A tyrosine on a loop, flanked by acidic residues, is the centerpiece of this site on a cyclophilin-like domain-containing protein from Bacteroidota. The binder is a nanobody. All structures and outcomes here are computed predictions, untested by experiment.

Target sequence: MSQDPQKATEVILKVGEKKFKAKFNNSTTAKDVLSKLPYTVNLDQYEFDYCGIIPAPLAFDEADKHNGWTNGDICLADNYFTILYAGEEQSASHTGLIKIGEVEDKNQLSEIKNLGSNIRLTVSSSI

Starting nanobody: QLQLVETGGGLVKPGGSLRLSCVVSGFDVTFYWMAWVRQAPGKELEWVSSIFSNVGNIYYEDSVKGRFTISTDNAKNTLYLQMSSLKPEDTAVYYCAREGRFSGDYDYWGQGTQVTVSS

Computed backbone of the complex, before any changes:
Amino acid sequence: MSQDPQKATEVILKVGEKKFKAKFNNSTTAKDVLSKLPYTVNLDQYEFDYCGIIPAPLAFDEADKHNGWTNGDICLADNYFTILYAGEEQSASHTGLIKIGEVEDKNQLSEIKNLGSNIRLTVSSSI
Amino acid sequence: QLQLVETGGGLVKPGGSLRLSCVVSGFDVTFYWMAWVRQAPGKELEWVSSIFSNVGNIYYEDSVKGRFTISTDNAKNTLYLQMSSLKPEDTAVYYCAREGRFSGDYDYWGQGTQVTVSS
């Protein structure tokens, strides 16, 4: 029940002048990030995601850990913040992911993939 | 299906040079941290150098700085280690490895190539 999508909080992902809508769930980790908006993290581009070390530990619940992802997922993986834009069909072997949200419009994932080799992401309130 | 294959090892005299290659299949080297790791006889594994070519990051263990150069040819999906000014203490089996996503450990390894530096 802690992952009910109907309780999602809308946020804005900002990279330079580009903005993308996302929904954060009600997981312990999502709530912790939401309490720290605007939340900034530096991400490097890997084959399937933008991924970077979080600036300080985030709260999490071990029960929220799962394997694999769906393209568009925003996750905490150990001490890494990640936006997963591709590779869901190969993702099942990746363990310990905590989904905290997702990109709202999946048609934007190709634009997200083309943001550059490293980015400075700010998560901000939609209001 | 993932495969890393090292070549280029051999016997050289001190002061000599070798170029190691690691041909990769099953993933794109551009988008992963790739490393050279070596093991001297009777010793533990020792990290040598790492590269993340998509971002342009390169790091070396202190004892090889200025003598070894790590690089990739992304079109050939190949990792290189150019070794020069070789010393007897560089004698080891050299492995190429991929750093695992989200775990911090190496998740795929080659079989290794022997480098022997002796007069």
């Amino acid at each position: 029940m802690s992952q009910d999508p109907q309780k999602a909080t809308e946020v804005i992902l900002k990279v330079g002048e580009k903005k993308f809508k996302a929904k954060f769930n009600n997981s312990t980790t999502a709530k912790d990030v939401l309490s720290k908006l605007p939340y900034t993290v530096n991400l490097d581009q890997y084959e399937f995601d933008y991924c970077g070390i979080i600036p300080a530990p985030l709260a999490f619940d071990e029960a929220d850990k799962h394997n694999g992802w769906t393209n568009g997922d925003i996750c905490l993986a150990d001490n890494y913040f990640t936006i997963l834009y591709a590779g869901e069909e190969q993702s099942a072997s990746h363990t310990g992911l905590i989904k905290i949200g997702e990109v709202e419009d999946k048609n934007q994932l190709s634009e997200i993939k083309n943001l550059g080799s490293n980015i400075r992401l700010t998560v901000s309130s939609s209001i | 299906q993932l495969q890393l294959v090292e070549t280029g090892g051999g016997l050289v005299k001190p002061g000599g040079s070798l170029r190691l290659s690691c041909v990769v299949s099953g993933f794109d080297v551009t988008f992963y941290w790739m490393a050279w790791v070596r093991q001297a006889p009777g010793k533990e594994l020792e990290w040598v150098s790492s590269i993340f070519s998509n971002v342009g990051n390169i790091y070396y263990e202190d004892s090889v700085k200025g003598r070894f150069t790590i690089s990739t040819d992304n079109a050939k999906n190949t990792l290189y280690l150019q070794m020069s000014s070789l010393k007897p203490e560089d004698t080891a089996v050299y492995y190429c490895a991929r750093e695992g996503r989200f775990s911090g450990d190496y998740d795929y390894w080659g079989q290794g190539t022997q480098v022997t530096v002796s007069s």

Numbering runs sequentially along each chain, not by an antibody scheme. That tyrosine is target Tyr46, and all three binding loops of the nanobody (CDR1, CDR2 and CDR3) meet it. Every substitution is in the binder, and each variant is compared with its parent, the best design so far.

## Variant 1

Problem: Binder Tyr32, in CDR1, lies against target Glu47 and hydrogen-bonds to it. Is Y32K a predicted upgrade?

Solution: No, a large downgrade, with no reliable binding pose. Lysine complements the glutamate's charge, but that apparently cannot replace the tyrosine's ring and hydroxyl.

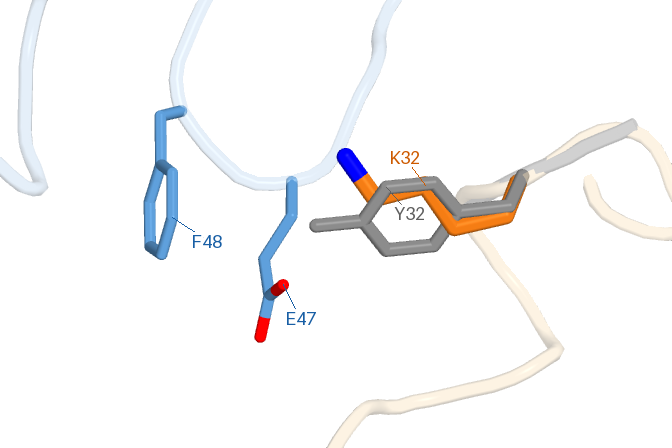
Y32K overlaid on the parent's pose, with the old side chain gray, the new one orange, and target Glu47 and Phe48 blue. Here and below, any dashes link polar atoms that lie close in one sampled model; the text counts only contacts that most of the models share.

## Variant 2

Problem: In CDR3, Arg101 forms a salt bridge with target Asp49 and touches Tyr46 and His94. Binder Phe102 rests on target Cys51, Ala77 and Thr82. Is predicted binding worse or better with R101K+F102L?

Solution: Worse. Lys101 keeps the salt bridge and Tyr46 contact but trades target His94 for Cys51, while Leu102 reaches only target Tyr80. Binder Trp33 also loses Tyr46. The smaller side chains probably fill this surface less well, though neither is tested alone.

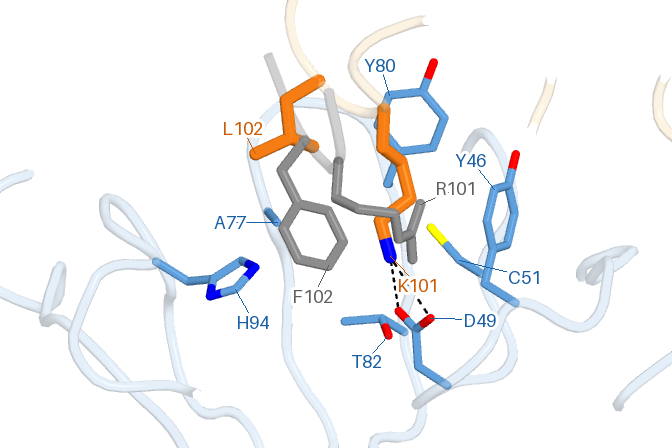
R101K+F102L among target Tyr46, Asp49, Cys51, Ala77, Tyr80, Thr82 and His94.

## Variant 3

Problem: Phe31 in CDR1 covers target Gln45, Tyr46 and Glu47, and Phe52 in CDR2 also meets Tyr46. Can F31W+F52Y be regarded as beneficial for modelled engagement?

Solution: No, it is highly detrimental, and the nanobody's placement becomes uncertain. Both side chains grow, so either might crowd the target loop.

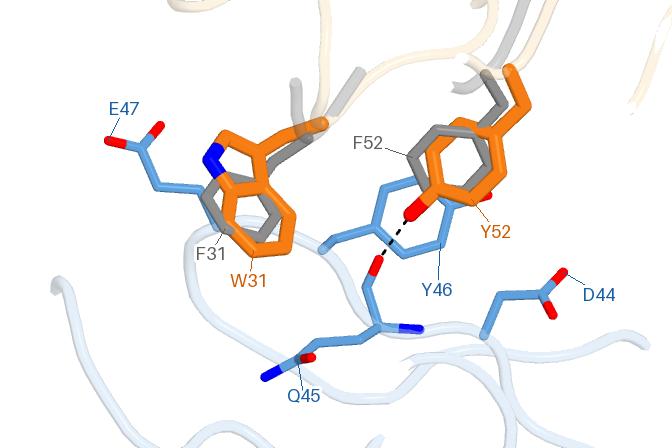
F31W+F52Y beside target Asp44, Gln45, Tyr46 and Glu47.

## Variant 4

Problem: Asn54 in CDR2 hydrogen-bonds to the backbone of target Gln45 and touches Ser117. Is N54F a predicted upgrade?

Solution: No, a steep downgrade, leaving no convincing pose. A phenyl ring cannot make that hydrogen bond and may be too bulky here.

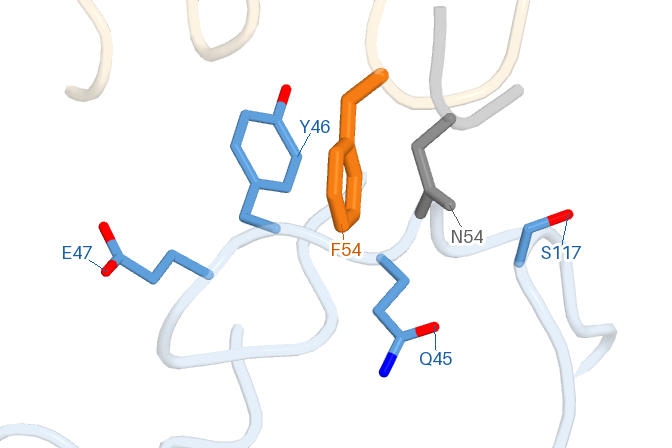
N54F near target Gln45 and Ser117.

## Variant 5

Problem: Binder Phe31 and Phe52 both press against target Tyr46. Is computed binding worse or better with F31M+F52N?

Solution: Far worse, and no dependable complex emerges. Removing two aromatic partners of Tyr46 is a plausible cause, though their shares cannot be separated.

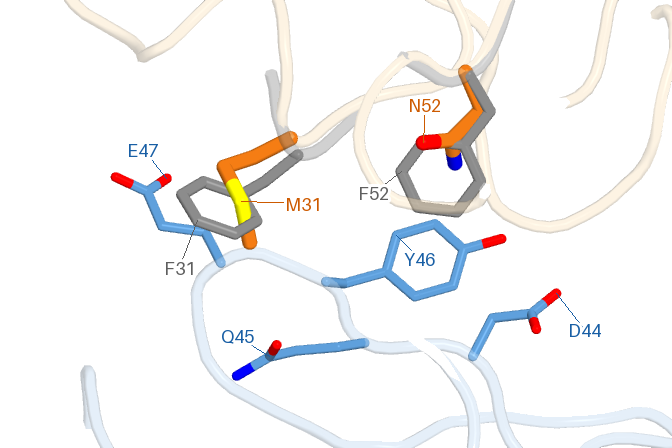
F31M+F52N overlaid on the parent's pose, beside target Asp44 through Glu47.

## Variant 6

Problem: Binder Phe52 contacts target Tyr46, while binder Asn54 engages target Gln45 and Ser117. Is F52H+N54I expected to benefit engagement?

Solution: No, it is detrimental, although a pose persists. His52 takes over the hydrogen bond to the Gln45 backbone but gives up Tyr46. Ile54 lies against Ser117 and bonds to it through its own backbone. These contacts may partly offset the losses.

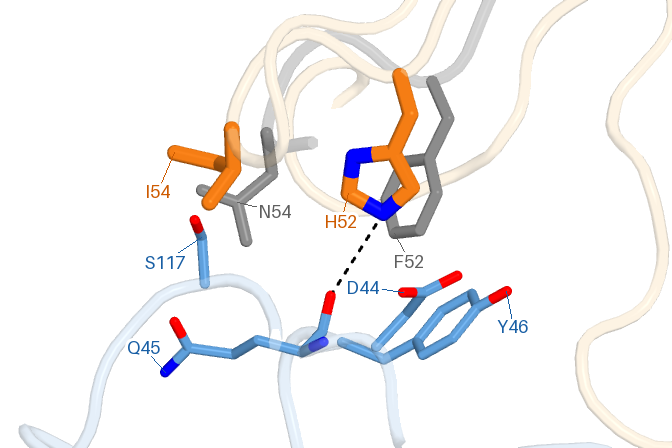
F52H+N54I with target Gln45, Tyr46 and Ser117.

## Variant 7

Problem: In CDR2, Phe52 meets target Tyr46, and Val55 sits against target Asp44 and Ser117. Is F52I+V55T a predicted upgrade?

Solution: No, a major downgrade, without a trustworthy pose. Losing the ring at 52, adding polarity at 55, or both could be responsible.

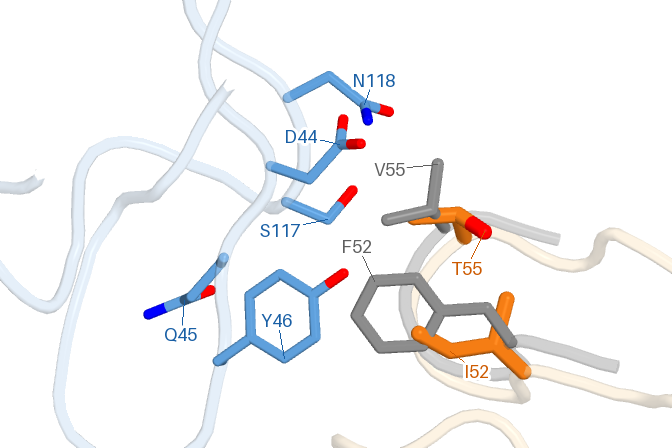
F52I+V55T near target Asp44, Tyr46 and Ser117.

## Variant 8

Problem: Binder Phe31 spans target Gln45 through Glu47, and binder Asn54 holds the Gln45 backbone. Is modelled binding worse or better with F31G+N54R?

Solution: Much worse, with no clear docking position. Glycine removes a broad packing surface and arginine is much longer than asparagine, so either could disrupt the fit.

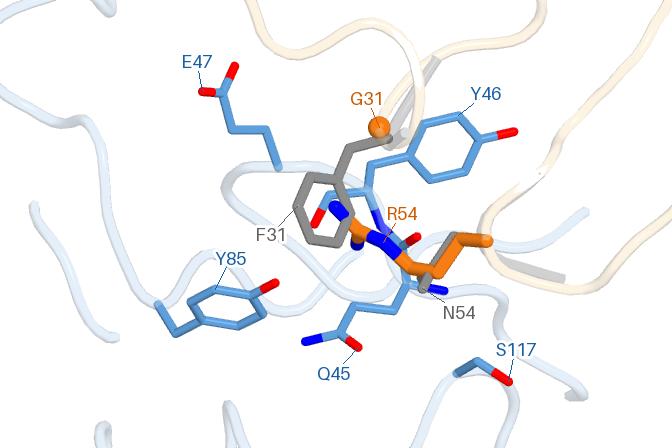
F31G+N54R overlaid on the parent's pose, near target Gln45, Tyr46, Glu47 and Ser117.

## Variant 9

Problem: Binder Phe31 lies across target Gln45, Tyr46 and Glu47. Can F31W alone be regarded as beneficial for predicted engagement?

Solution: No, it is strongly detrimental. The pose becomes unreliable even without F52Y, suggesting that ring size and shape matter at position 31.

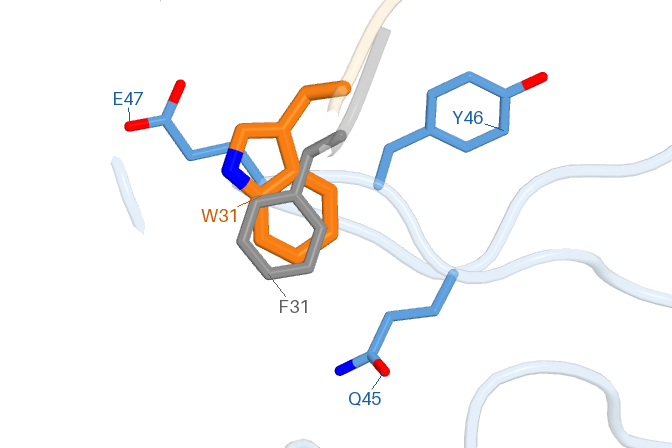
F31W beside target Gln45, Tyr46 and Glu47.

## Variant 10

Problem: Binder Phe52 leans on target Tyr46. Is F52M a computed upgrade?

Solution: No, a severe downgrade, and no credible pose remains. Methionine is also hydrophobic, so the flat, rigid ring is probably what suits Tyr46.

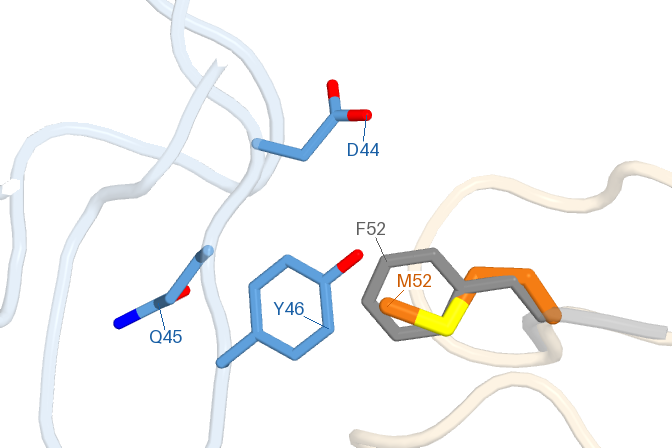
F52M beside target Asp44, Gln45 and Tyr46.

## Variant 11

Problem: Gly104 in CDR3 has no consistent contact with the target. Is predicted binding worse or better with G104D?

Solution: Better, and G104D is carried forward. Asp104 hydrogen-bonds to target Tyr80. A carboxylate is a good acceptor for a tyrosine hydroxyl, which may explain the gain.

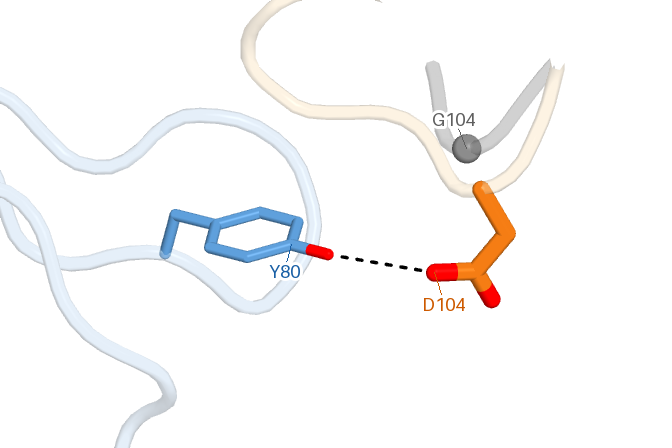
G104D with target Tyr80.

## Variant 12

Problem: Neither Thr30 in CDR1 nor Asn57 in CDR2 touches the target steadily. Can T30G+N57Y be regarded as beneficial for modelled engagement?

Solution: Yes, it is beneficial, and both substitutions join the parent. Tyr57 rests against target Asp44 and hydrogen-bonds to it, while Gly30 makes no lasting contact. N57Y is the likelier contributor, but it is not isolated. Binder Asp28 also now sits near target Glu47, bringing two negative charges together.

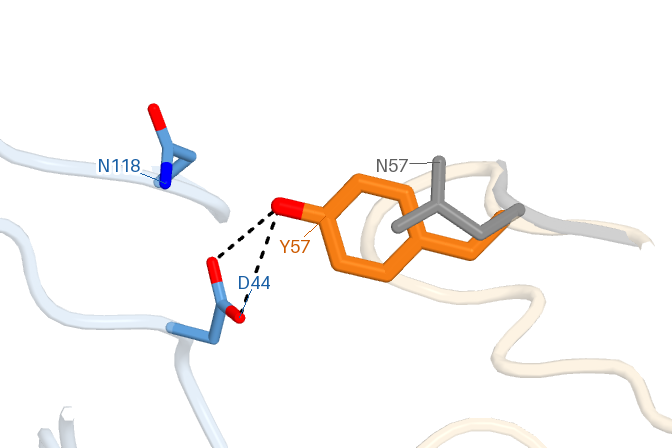
N57Y with target Asp44 and Asn118.

## Variant 13

Problem: Binder Val55 touches target Asp44 and Ser117, and binder Tyr57 bonds to Asp44. Is V55P+Y57K a predicted upgrade?

Solution: No, a large downgrade, with no well-defined pose. Proline may distort CDR2, and lysine's charge may be a poor exchange for the ring.

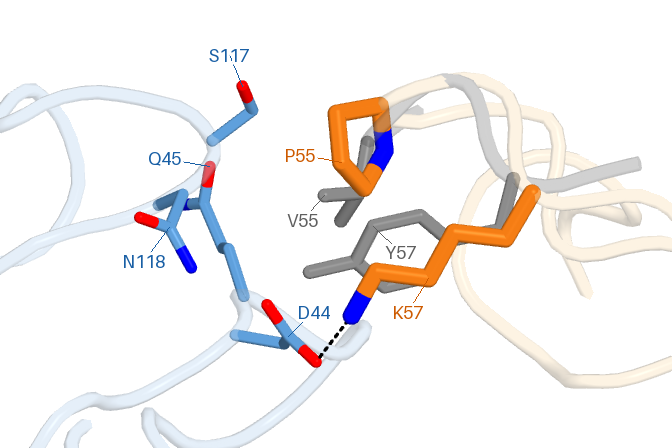
V55P+Y57K near target Asp44, Ser117 and Asn118.

## Variant 14

Problem: Asp28 in CDR1 lies near the like-charged target Glu47, and Gly100 in CDR3 makes no steady contact. Is computed binding worse or better with D28H+G100A?

Solution: Better, and both are kept. His28 only grazes Glu47, and Ala100 gains no regular contact. Relief of charge repulsion is a plausible reason, though alanine could also stiffen CDR3.

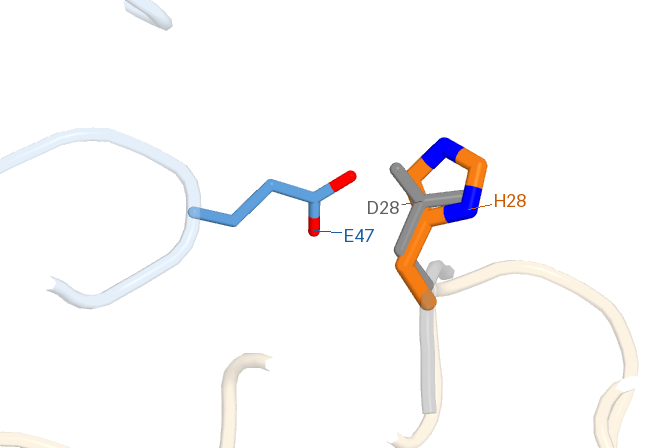
D28H with target Glu47.

## Variant 15

Problem: Binder His28 brushes target Glu47, and Ser103 in CDR3 just reaches target Tyr80. Is H28D+S103E expected to benefit engagement?

Solution: No, it is detrimental. Asp28 still skims Glu47, and Glu103 finds no steady partner. The contacts explain little, but two extra negative charges may suit this acidic site poorly.

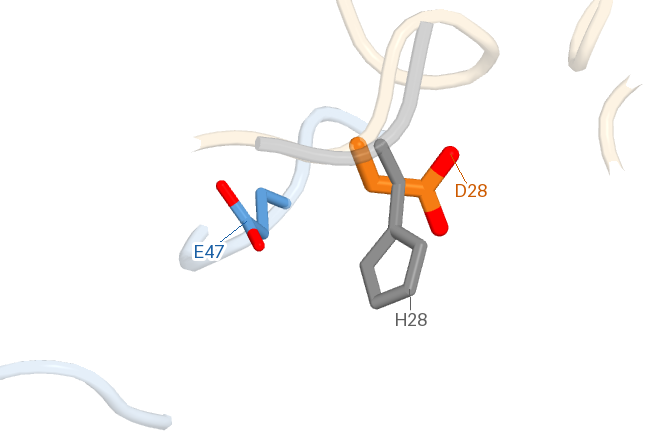
H28D with target Glu47.

## Variant 16

Problem: Binder His28 lightly touches target Glu47, while binder Val55 now nestles against target Asp44, Ser117 and Asn118. Is H28D+V55T a predicted upgrade?

Solution: No, a sharp downgrade. Asp28 stays marginal, Thr55 loses Asn118, and binder Tyr57 stops packing against Asp44. Threonine resembles valine in shape, so its polarity may unsettle this patch, though the restored charge could contribute too.

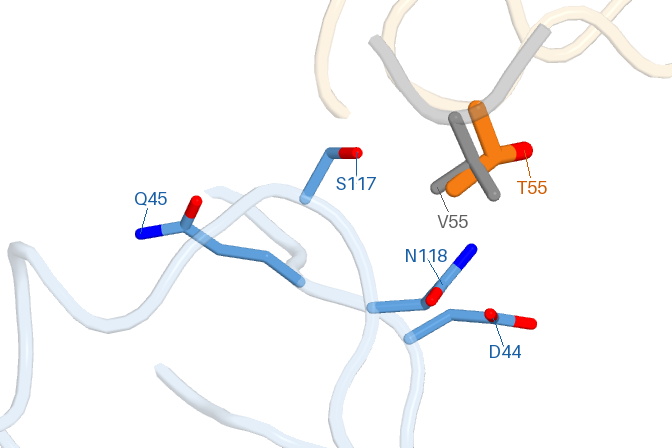
V55T among target Asp44, Ser117 and Asn118.

## Variant 17

Problem: Binder Val55 contacts target Asp44, Ser117 and Asn118. Is modelled binding worse or better with V55P alone?

Solution: Far worse. Pro55 hardly reaches Asp44, which binder Phe52 now touches. Binder Asn54 loses its bond to the target Gln45 backbone and gains packing and a hydrogen bond at Ser117. Proline's constrained backbone probably reshapes CDR2.

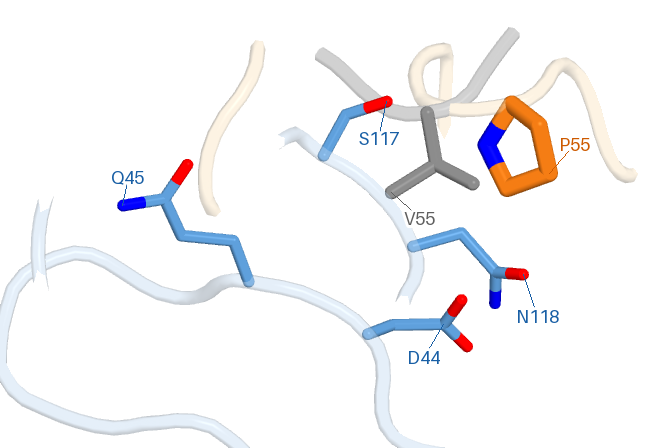
V55P among target Asp44, Gln45, Ser117 and Asn118.

## What the target wants

The best design is variant 14, carrying D28H+T30G+N57Y+G100A+G104D. It is predicted to bind far better than the start, with a confidently modelled interface.

Final nanobody: QLQLVETGGGLVKPGGSLRLSCVVSGFHVGFYWMAWVRQAPGKELEWVSSIFSNVGYIYYEDSVKGRFTISTDNAKNTLYLQMSSLKPEDTAVYYCAREARFSDDYDYWGQGTQVTVSS

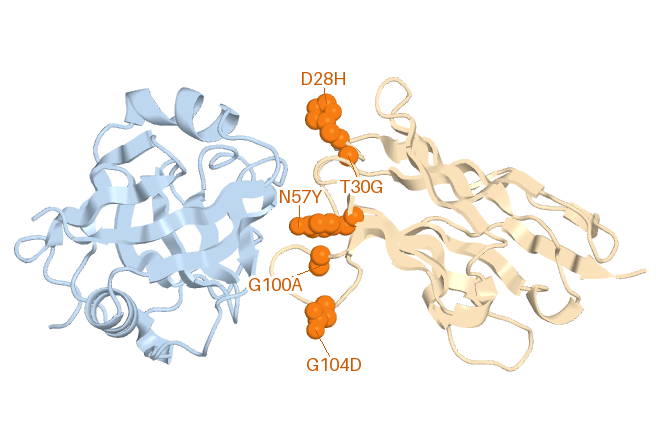
The final complex, with the target pale blue, the binder pale orange, and side chains that differ from the start as orange spheres.

The predictions favor aromatic side chains around the target's Tyr46 and Glu47: binder Phe31, Tyr32, Trp33 and Phe52. In CDR2, they favor a compact hydrogen-bonding Asn54 for the target's Gln45 backbone, a small nonpolar Val55, and Tyr57 against target Asp44. In CDR3, they favor Arg101 paired with target Asp49, and Phe102 over target Cys51, Ala77, Tyr80 and Thr82. Aspartate is preferred to glycine at binder position 104, although its bond to Tyr80 is not among the final design's main contacts.

The predictions disfavor tryptophan at binder position 31, lysine at 32, methionine at 52, phenylalanine at 54 and proline at 55. On the weaker evidence of paired substitutions, they also argue against a polar residue at 55 and a negative charge near target Glu47.